Interviewer: The target is the NPH3 domain of NPY2, a phototropic-responsive NPH3 family protein from Arabidopsis thaliana.

Target sequence: DWWVEDLCELEIDYYKRVIMNIKTKCILGGEVIGEALKAYGYRRLSGFNKGVMEQGDLVKHKTIIETLVWLLPAEKNSVSCGFLLKLLKAVTMVNSGEVVKEQLVRRIGQQLEEASMAELLIKSHQGSETLYDVDLVQKIVMEFMRRDKNSEIEVQDDEDGFEVQEVRKLPGILSEASKLMVAKVIDSYLTEIAKDPNLPASKFIDVAESVTSIPRPAHDALYRAIDMFLKEHPGITKGEKKRMCKLMDCRKLSVEACMHAVQNDRLPLRVVVQVLFFEQVR

Starting minibinder: DRDRREEIFERLDDQLEDGLERLRRRFRRGDINFRELLREFARFIRRFFRDLGDDFSFEDFFDD

Here is the predicted structure of the unmutated complex.
Amino acid sequence: DWWVEDLCELEIDYYKRVIMNIKTKCILGGEVIGEALKAYGYRRLSGFNKGVMEQGDLVKHKTIIETLVWLLPAEKNSVSCGFLLKLLKAVTMVNSGEVVKEQLVRRIGQQLEEASMAELLIKSHQGSETLYDVDLVQKIVMEFMRRDKNSEIEVQDDEDGFEVQEVRKLPGILSEASKLMVAKVIDSYLTEIAKDPNLPASKFIDVAESVTSIPRPAHDALYRAIDMFLKEHPGITKGEKKRMCKLMDCRKLSVEACMHAVQNDRLPLRVVVQVLFFEQVR
Amino acid sequence: DRDRREEIFERLDDQLEDGLERLRRRFRRGDINFRELLREFARFIRRFFRDLGDDFSFEDFFDD
């Protein structure tokens, strides 16, 4: 798209007016507009594409960042989840208002199955003791889970009437495959945030619990995340350790995970006994 | 009663830990494979709870 590159030379006020004119005329689809916004961000925001922007640089670009968020097309998939997450990181670093942040959280929740774990690693604000903004990721997951419930609610809005309306959203329901993809990404995310020695056990547990309703066939990844947390937090209390280990279902551990767990001195004795018991009766 | 049960399990935790650690060492050395470890564990646990008498069950051992 030849015009996309040409528009990247415009100052943001002019860029906004041009993009709004294009959107008003309904000439181009959301995907084309999304590619334009992506190109503009990558061209005008130094380091944005690589995700290594320093906070000082982003403050100069606050207007650009907020304008790009404002211009996002409504269509799902008009922009990649990765681009949305880069915008969220930028918005967090320039301390934009909660309205902008909430808009992005909602939008990312619509496409969360496309995210990689690395893209979810959003640094905490300056002054925080933790490395990552885990609460923000939990909000994104909750928006994703709400999407599934809203699809089902839409199907039933007209059942009270004497006239039965068409069943909506059955062909478009969030698939079990998409839910499993999010659970997999979140298990990977849990492993990475567990490496932060300042992360409270309660926040780790909150994130893990946000996806417990998604049945996984195996809990090996969850076991690895829990073990990483125990390794990096030797001061964890017995109560916290018990809560942590209850996140996993020992019956869903593979033989390989069971073999690792039986030798794992970080696990409570009773958890190891549980793992061995369920494996031997299988 | 729960307090009595918990006190007995605390006393026996050292024995259970010692037994499990012996099995772990044999497994690490290659003296037994994982299937043999599971079999020996099952025998150890059945004997362990048999010696406690009728007052206790294997399920009482797990966190309620």

Designer: All structures and binding outcomes here are computed predictions, not measurements.

Interviewer: Should the binder substitutions Glu17Met, Phe58Val and Phe61Tyr go into affinity maturation?

Designer: Yes; they are predicted to boost binding and carry forward. Met17 rests against the target's Leu269, which glutamate only grazes, plausibly a better hydrophobic match. Val58 keeps target Phe277 but loses Val273, while Tyr61 retains the packing and backbone hydrogen bond with target Arg270. No substitution can be credited alone.

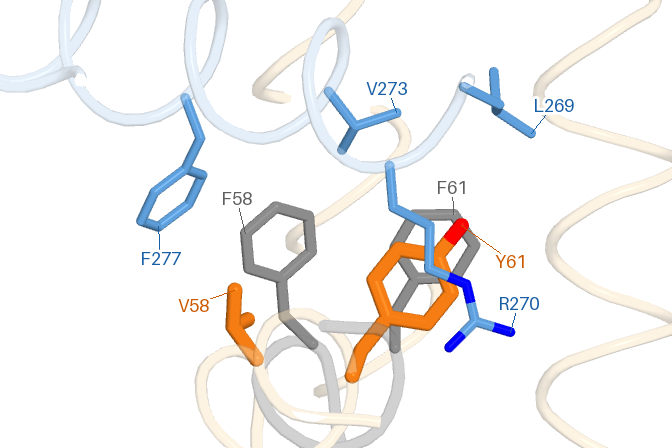
Phe61Tyr and Phe58Val, with old side chains gray, new ones orange, and target Leu269, Arg270, Val273 and Phe277 blue. These views use one predicted model apiece and draw its polar contacts as dashes; the text counts only contacts that most of the models share.

Interviewer: Is binding preserved with Asp13Glu, Leu20Asp, Arg24Ala and Phe62Tyr?

Designer: No, predicted binding falls sharply, and no reliable pose emerges. Alanine cannot reproduce Arg24's salt bridge to target Asp265 or its hydrogen bond to the Val262 backbone. Asp20 also puts charge where leucine meets target Val272. Either could hurt, as could disturbing the contacts of binder Asp13 and Phe62.

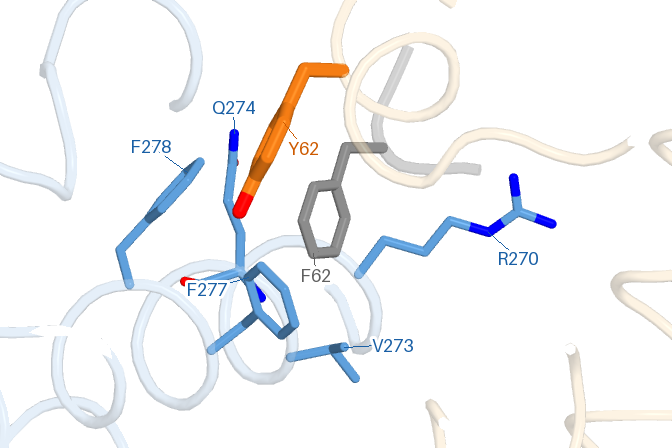
Phe62Tyr overlaid on the earlier pose, with target Arg270, Val273, Gln274, Phe277 and Phe278.

Interviewer: Which binds more tightly, the Phe27Trp and Ala42Val mutant or the best design so far?

Designer: The mutant, by prediction, so both substitutions stay. Trp27 keeps phenylalanine's contact with target Gln263 and adds Met259 and Val262. Val42 reaches target Phe277 as well as Gln280. Both larger side chains probably bury more hydrophobic surface.

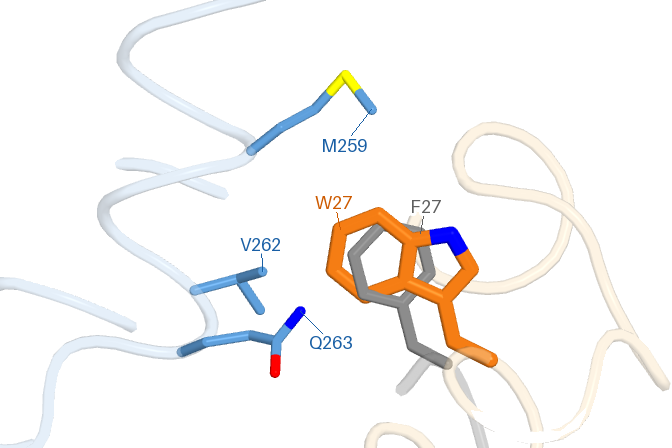
Phe27Trp beside target Met259, Val262 and Gln263.

Interviewer: Should Ile8Arg, Leu38Val and Val42Ala go forward?

Designer: No; they are expected to undermine binding. Binder position 8 has no lasting target contact either way. Val38 loses target Leu276 and Ala42 loses target Phe277, so shortening both neighbors on the second helix may leave the packing too thin.

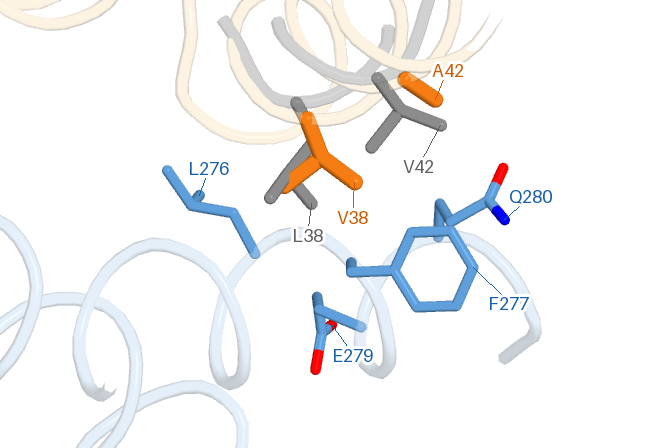
Leu38Val and Val42Ala with target Leu276, Phe277, Glu279 and Gln280.

Interviewer: Does binding hold up with Met17Tyr and Phe62Thr?

Designer: No, modelled binding is reduced. Tyr17 only brushes target Leu269, where methionine packs. Thr62 still touches target Val273 and Gln274, but loses Phe277, Phe278 and the backbone hydrogen bond to Gln274. A small polar side chain probably cannot replace a ring against that aromatic patch.

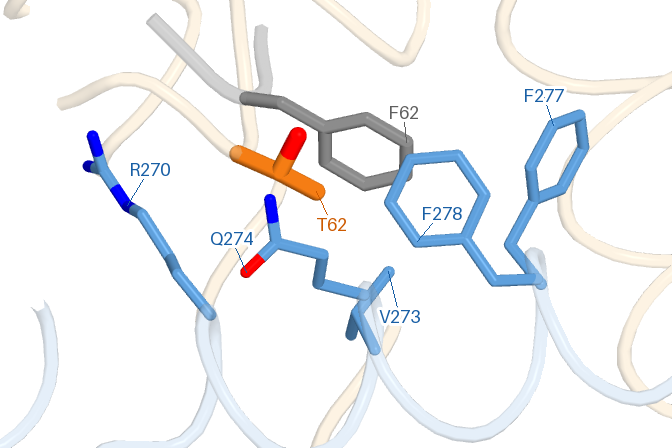
Phe62Thr with target Arg270, Val273, Gln274, Phe277 and Phe278.

Interviewer: Compare the Asn33Thr, Ile45Tyr, Phe62Ile and Asp64Ala mutant with the best design so far. Which binds more tightly?

Designer: The best design so far is predicted to. Tyr45 adds target Val273, but Ile62 retains only packing against target Gln274, and Ala64 gives up a salt bridge to target Arg270. Binder position 33 stays off the interface. Hydrophobicity alone may be insufficient at position 62.

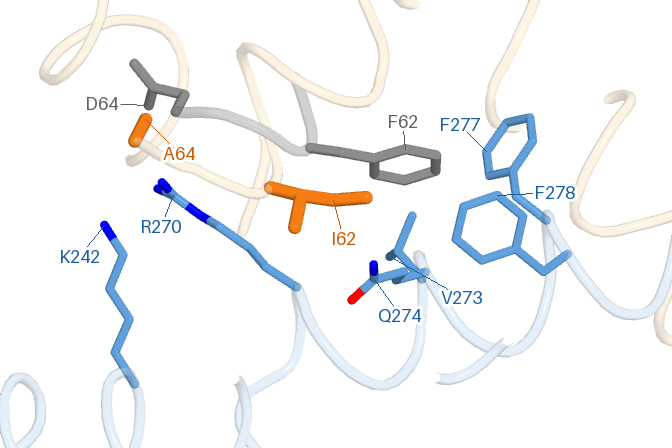
Phe62Ile and Asp64Ala with target Lys242, Arg270, Val273, Gln274, Phe277 and Phe278.

Interviewer: Do Leu20Phe, Phe34Met, Phe41Tyr and Phe62Trp belong in affinity maturation?

Designer: No; predicted binding is far weaker. Met34 loses much of phenylalanine's patch, including target Val255 and Cys258, and Tyr41 trades target Val273 for Val262. Phe20 and Trp62 both find packing, but the binder shifts and its Arg24 loses the salt bridge and hydrogen bond. The reshaped surface may no longer fit the original pose.

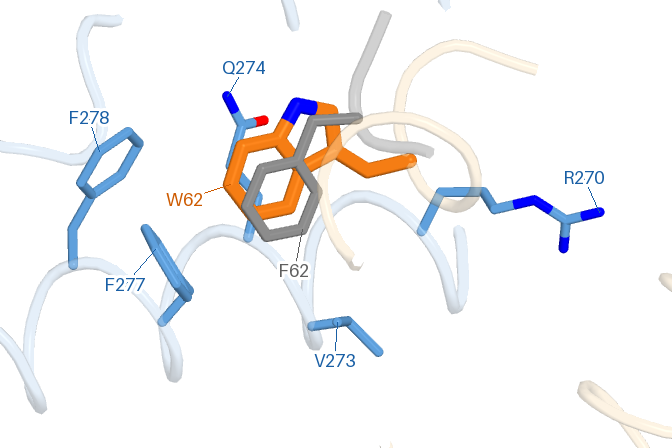
Phe62Trp with target Arg270, Val273, Gln274, Phe277 and Phe278.

Interviewer: Is binding preserved in the Arg24Tyr and Phe62Ser mutant?

Designer: No, it is predicted to drop steeply, and the binder cannot be placed with confidence. Tyrosine lacks the charge to pair with target Asp265, and serine lacks a ring to cover target Val273, Phe277 and Phe278. Two separate anchors are probably weakened at once.

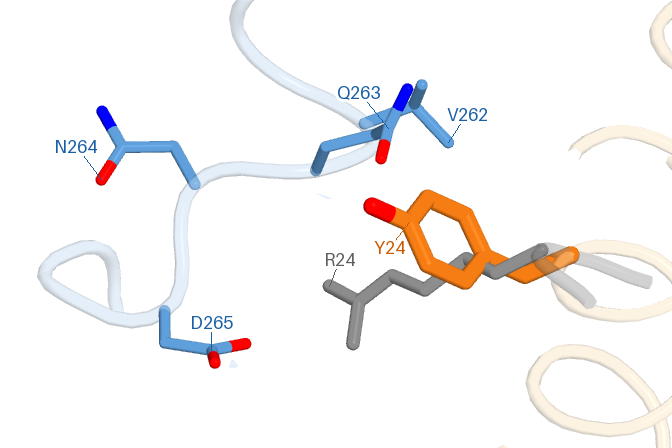
Arg24Tyr overlaid on the earlier pose, with target Val262, Gln263, Asn264 and Asp265.

Interviewer: Which is tighter, the Asp13Pro and Met17Leu mutant or the best design so far?

Designer: The best design so far, by a wide computed margin. Leu17 preserves packing against target Leu269, but Pro13 hardly reaches that residue and loses aspartate's salt bridge to target Arg270. Proline also lacks the amide hydrogen that helices use, so it may distort the binder's first helix.

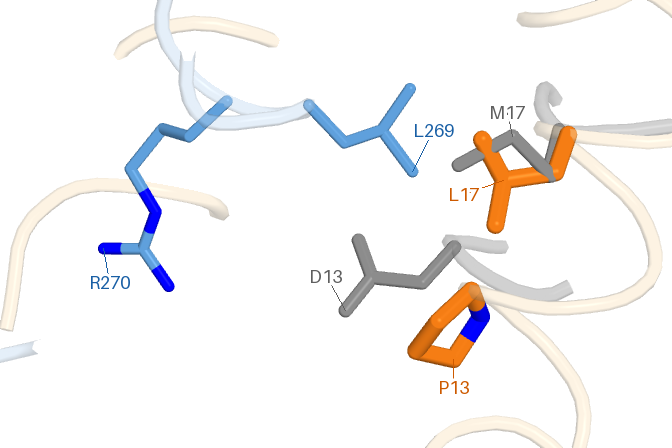
Asp13Pro and Met17Leu beside target Leu269 and Arg270.

Interviewer: Should Phe41Gln and Tyr61Gln be taken forward?

Designer: No; they are predicted to undermine binding severely, leaving the pose uncertain. Beforehand, Phe41 covers target Val273 and Leu276, and Tyr61 lies against target Arg270. Flexible, polar glutamine is probably a poor replacement for these broad rings, though their separate effects are unknown.

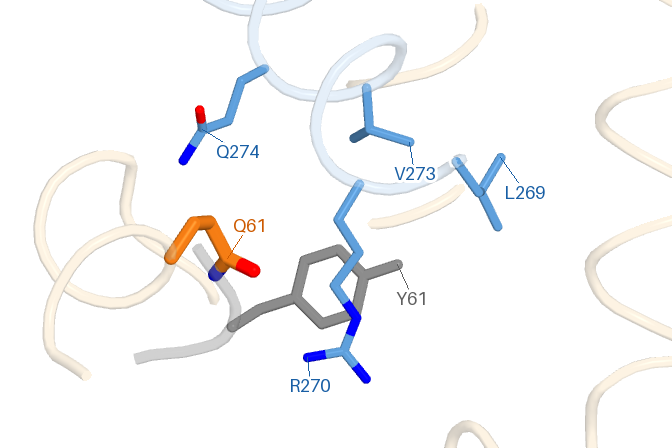
Tyr61Gln overlaid on the earlier pose, with target Leu269, Arg270, Val273 and Gln274.

Interviewer: Is binding maintained with Leu16Ala, Leu38Val, Arg39Asp and Asp64Ala?

Designer: Maintained and improved, in the prediction, so all four carry forward. The contacts don't readily explain why. Ala16 loosens contact with target Val273, Val38 loses target Leu276, Ala64 loses the salt bridge to target Arg270, and position 39 only skims target Gln280 either way. There may be compensation, as binder Val42 and Ile45 pick up Leu276 and Val273, respectively. Leu38Val and Asp64Ala also appear in earlier rejected mutants, so a group's failure doesn't condemn each member.

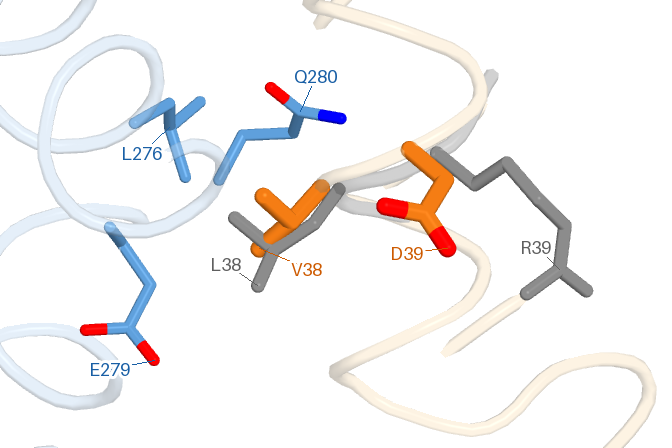
Leu38Val and Arg39Asp with target Leu276, Glu279 and Gln280.

Interviewer: How does the Leu20Ala, Leu37Phe, Val42Ala and Arg46Lys mutant compare with the best design so far?

Designer: It is expected to bind less tightly. Lys46 keeps arginine's contacts and Phe37 adds target Val262, but Ala20 loses leucine's light contacts and Ala42 loses target Leu276 and Phe277. Binder Arg24's salt bridge also disappears. Both mutants containing Val42Ala fare worse, which suggests that valine's bulk is useful.

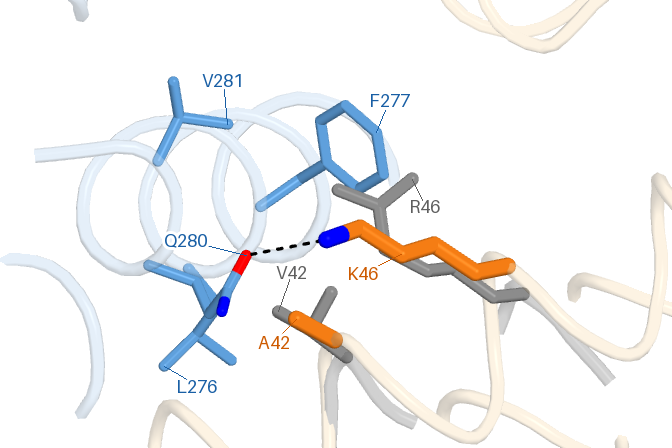
Arg46Lys and Val42Ala with target Leu276, Phe277, Gln280 and Val281.

Interviewer: Should Arg2Glu, Asp31Glu and Asp60Glu enter affinity maturation?

Designer: They are optional; predicted binding is about the same, and they are not kept. None of these positions touches the target consistently, before or after. Binder Arg35 loses its salt bridge to target Glu279, apparently at little cost.

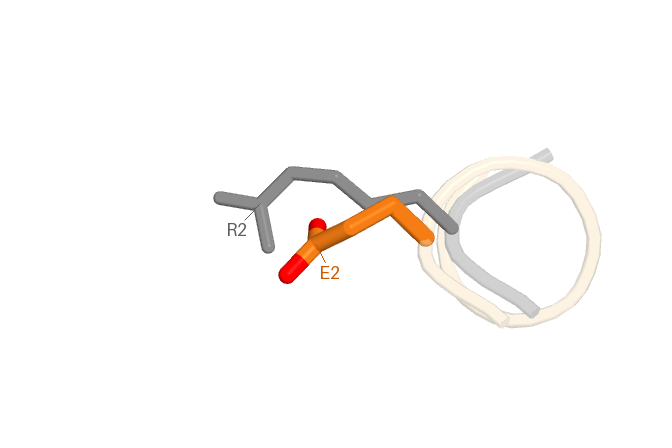
Arg2Glu, with no target residue near enough to draw.

Interviewer: Is binding preserved with Met17Tyr and Glu36Gln?

Designer: Yes, essentially preserved in the prediction, though neither is adopted. Binder position 36 stays clear of the target, and Tyr17 again gives up most of methionine's contact with target Leu269. That tolerance points to Phe62Thr as the likelier problem in the earlier Met17Tyr mutant, although the backgrounds differ.

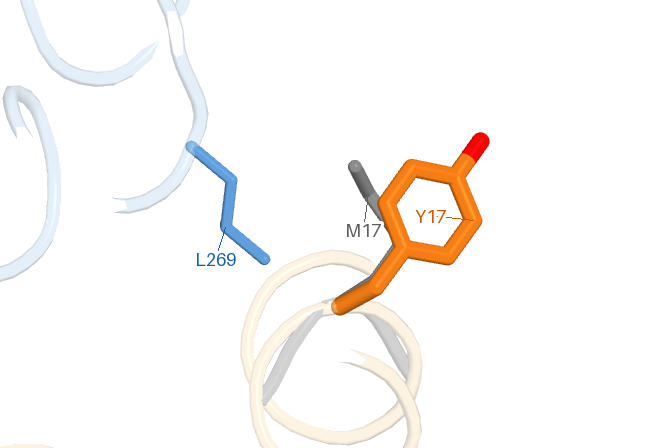
Met17Tyr beside target Leu269.

Interviewer: Which binds more tightly, the best design so far or the Leu20Val, Asp39Ala, Phe62Glu and Ala64Glu mutant?

Designer: The best design so far, by a large predicted margin. Glu62 abandons phenylalanine's contacts with target Val273, Gln274 and Phe277, probably because a charge suits that largely hydrophobic patch poorly. Glu64 gains a salt bridge to target Arg270, but binder Asp13 loses its own. Val20 settles against target Leu269, and Ala39 remains peripheral.

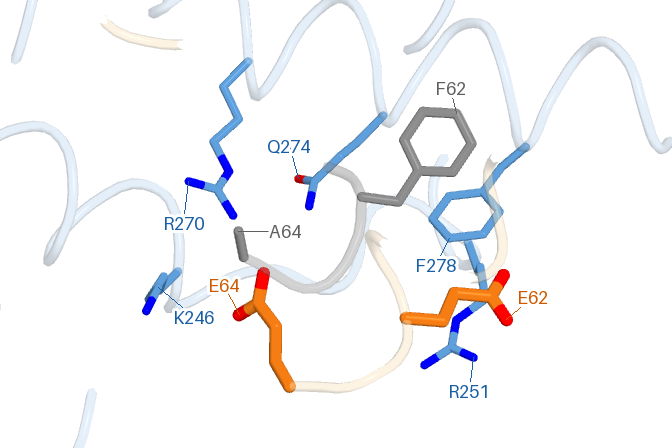
Phe62Glu and Ala64Glu, with the old binder overlaid on the new pose, near target Lys246, Arg251, Arg270, Gln274 and Phe278.

Interviewer: Which design is best overall?

Designer: The one carrying Leu16Ala, Glu17Met, Phe27Trp, Leu38Val, Arg39Asp, Ala42Val, Phe58Val, Phe61Tyr and Asp64Ala. It is predicted to bind far better than the start, with a confidently modelled interface.

Final sequence: DRDRREEIFERLDDQAMDGLERLRRRWRRGDINFRELVDEFVRFIRRFFRDLGDDFSVEDYFDA

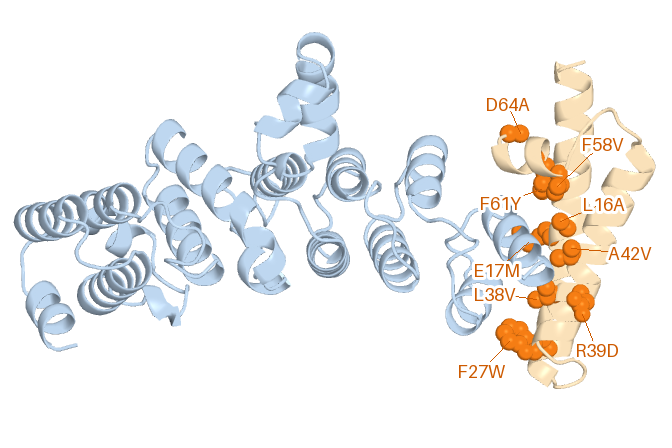
The final complex, with the target pale blue, the binder pale orange, and side chains that differ from the start as orange spheres.

Interviewer: What does this target want from a binder?

Designer: The predictions favor broad hydrophobic coverage, though each position's role is inferred from grouped substitutions. Binder Trp27 and Phe34 supply rings around target Met259 and Val262. Binder Phe41, Val42 and Phe62 cover the patch formed by target Val273, Leu276 and Phe277, while binder Tyr61 lies against target Arg270. They also favor keeping two charge pairs: binder Arg24 with target Asp265, and binder Asp13 with target Arg270.

Binder position 17 appears to accept methionine or tyrosine, whereas every mutant replacing Phe62 or Leu20 fares worse. The predictions argue against polar or charged side chains on the hydrophobic face, alanine at position 42, proline within the first helix, and reshaping several central contacts at once.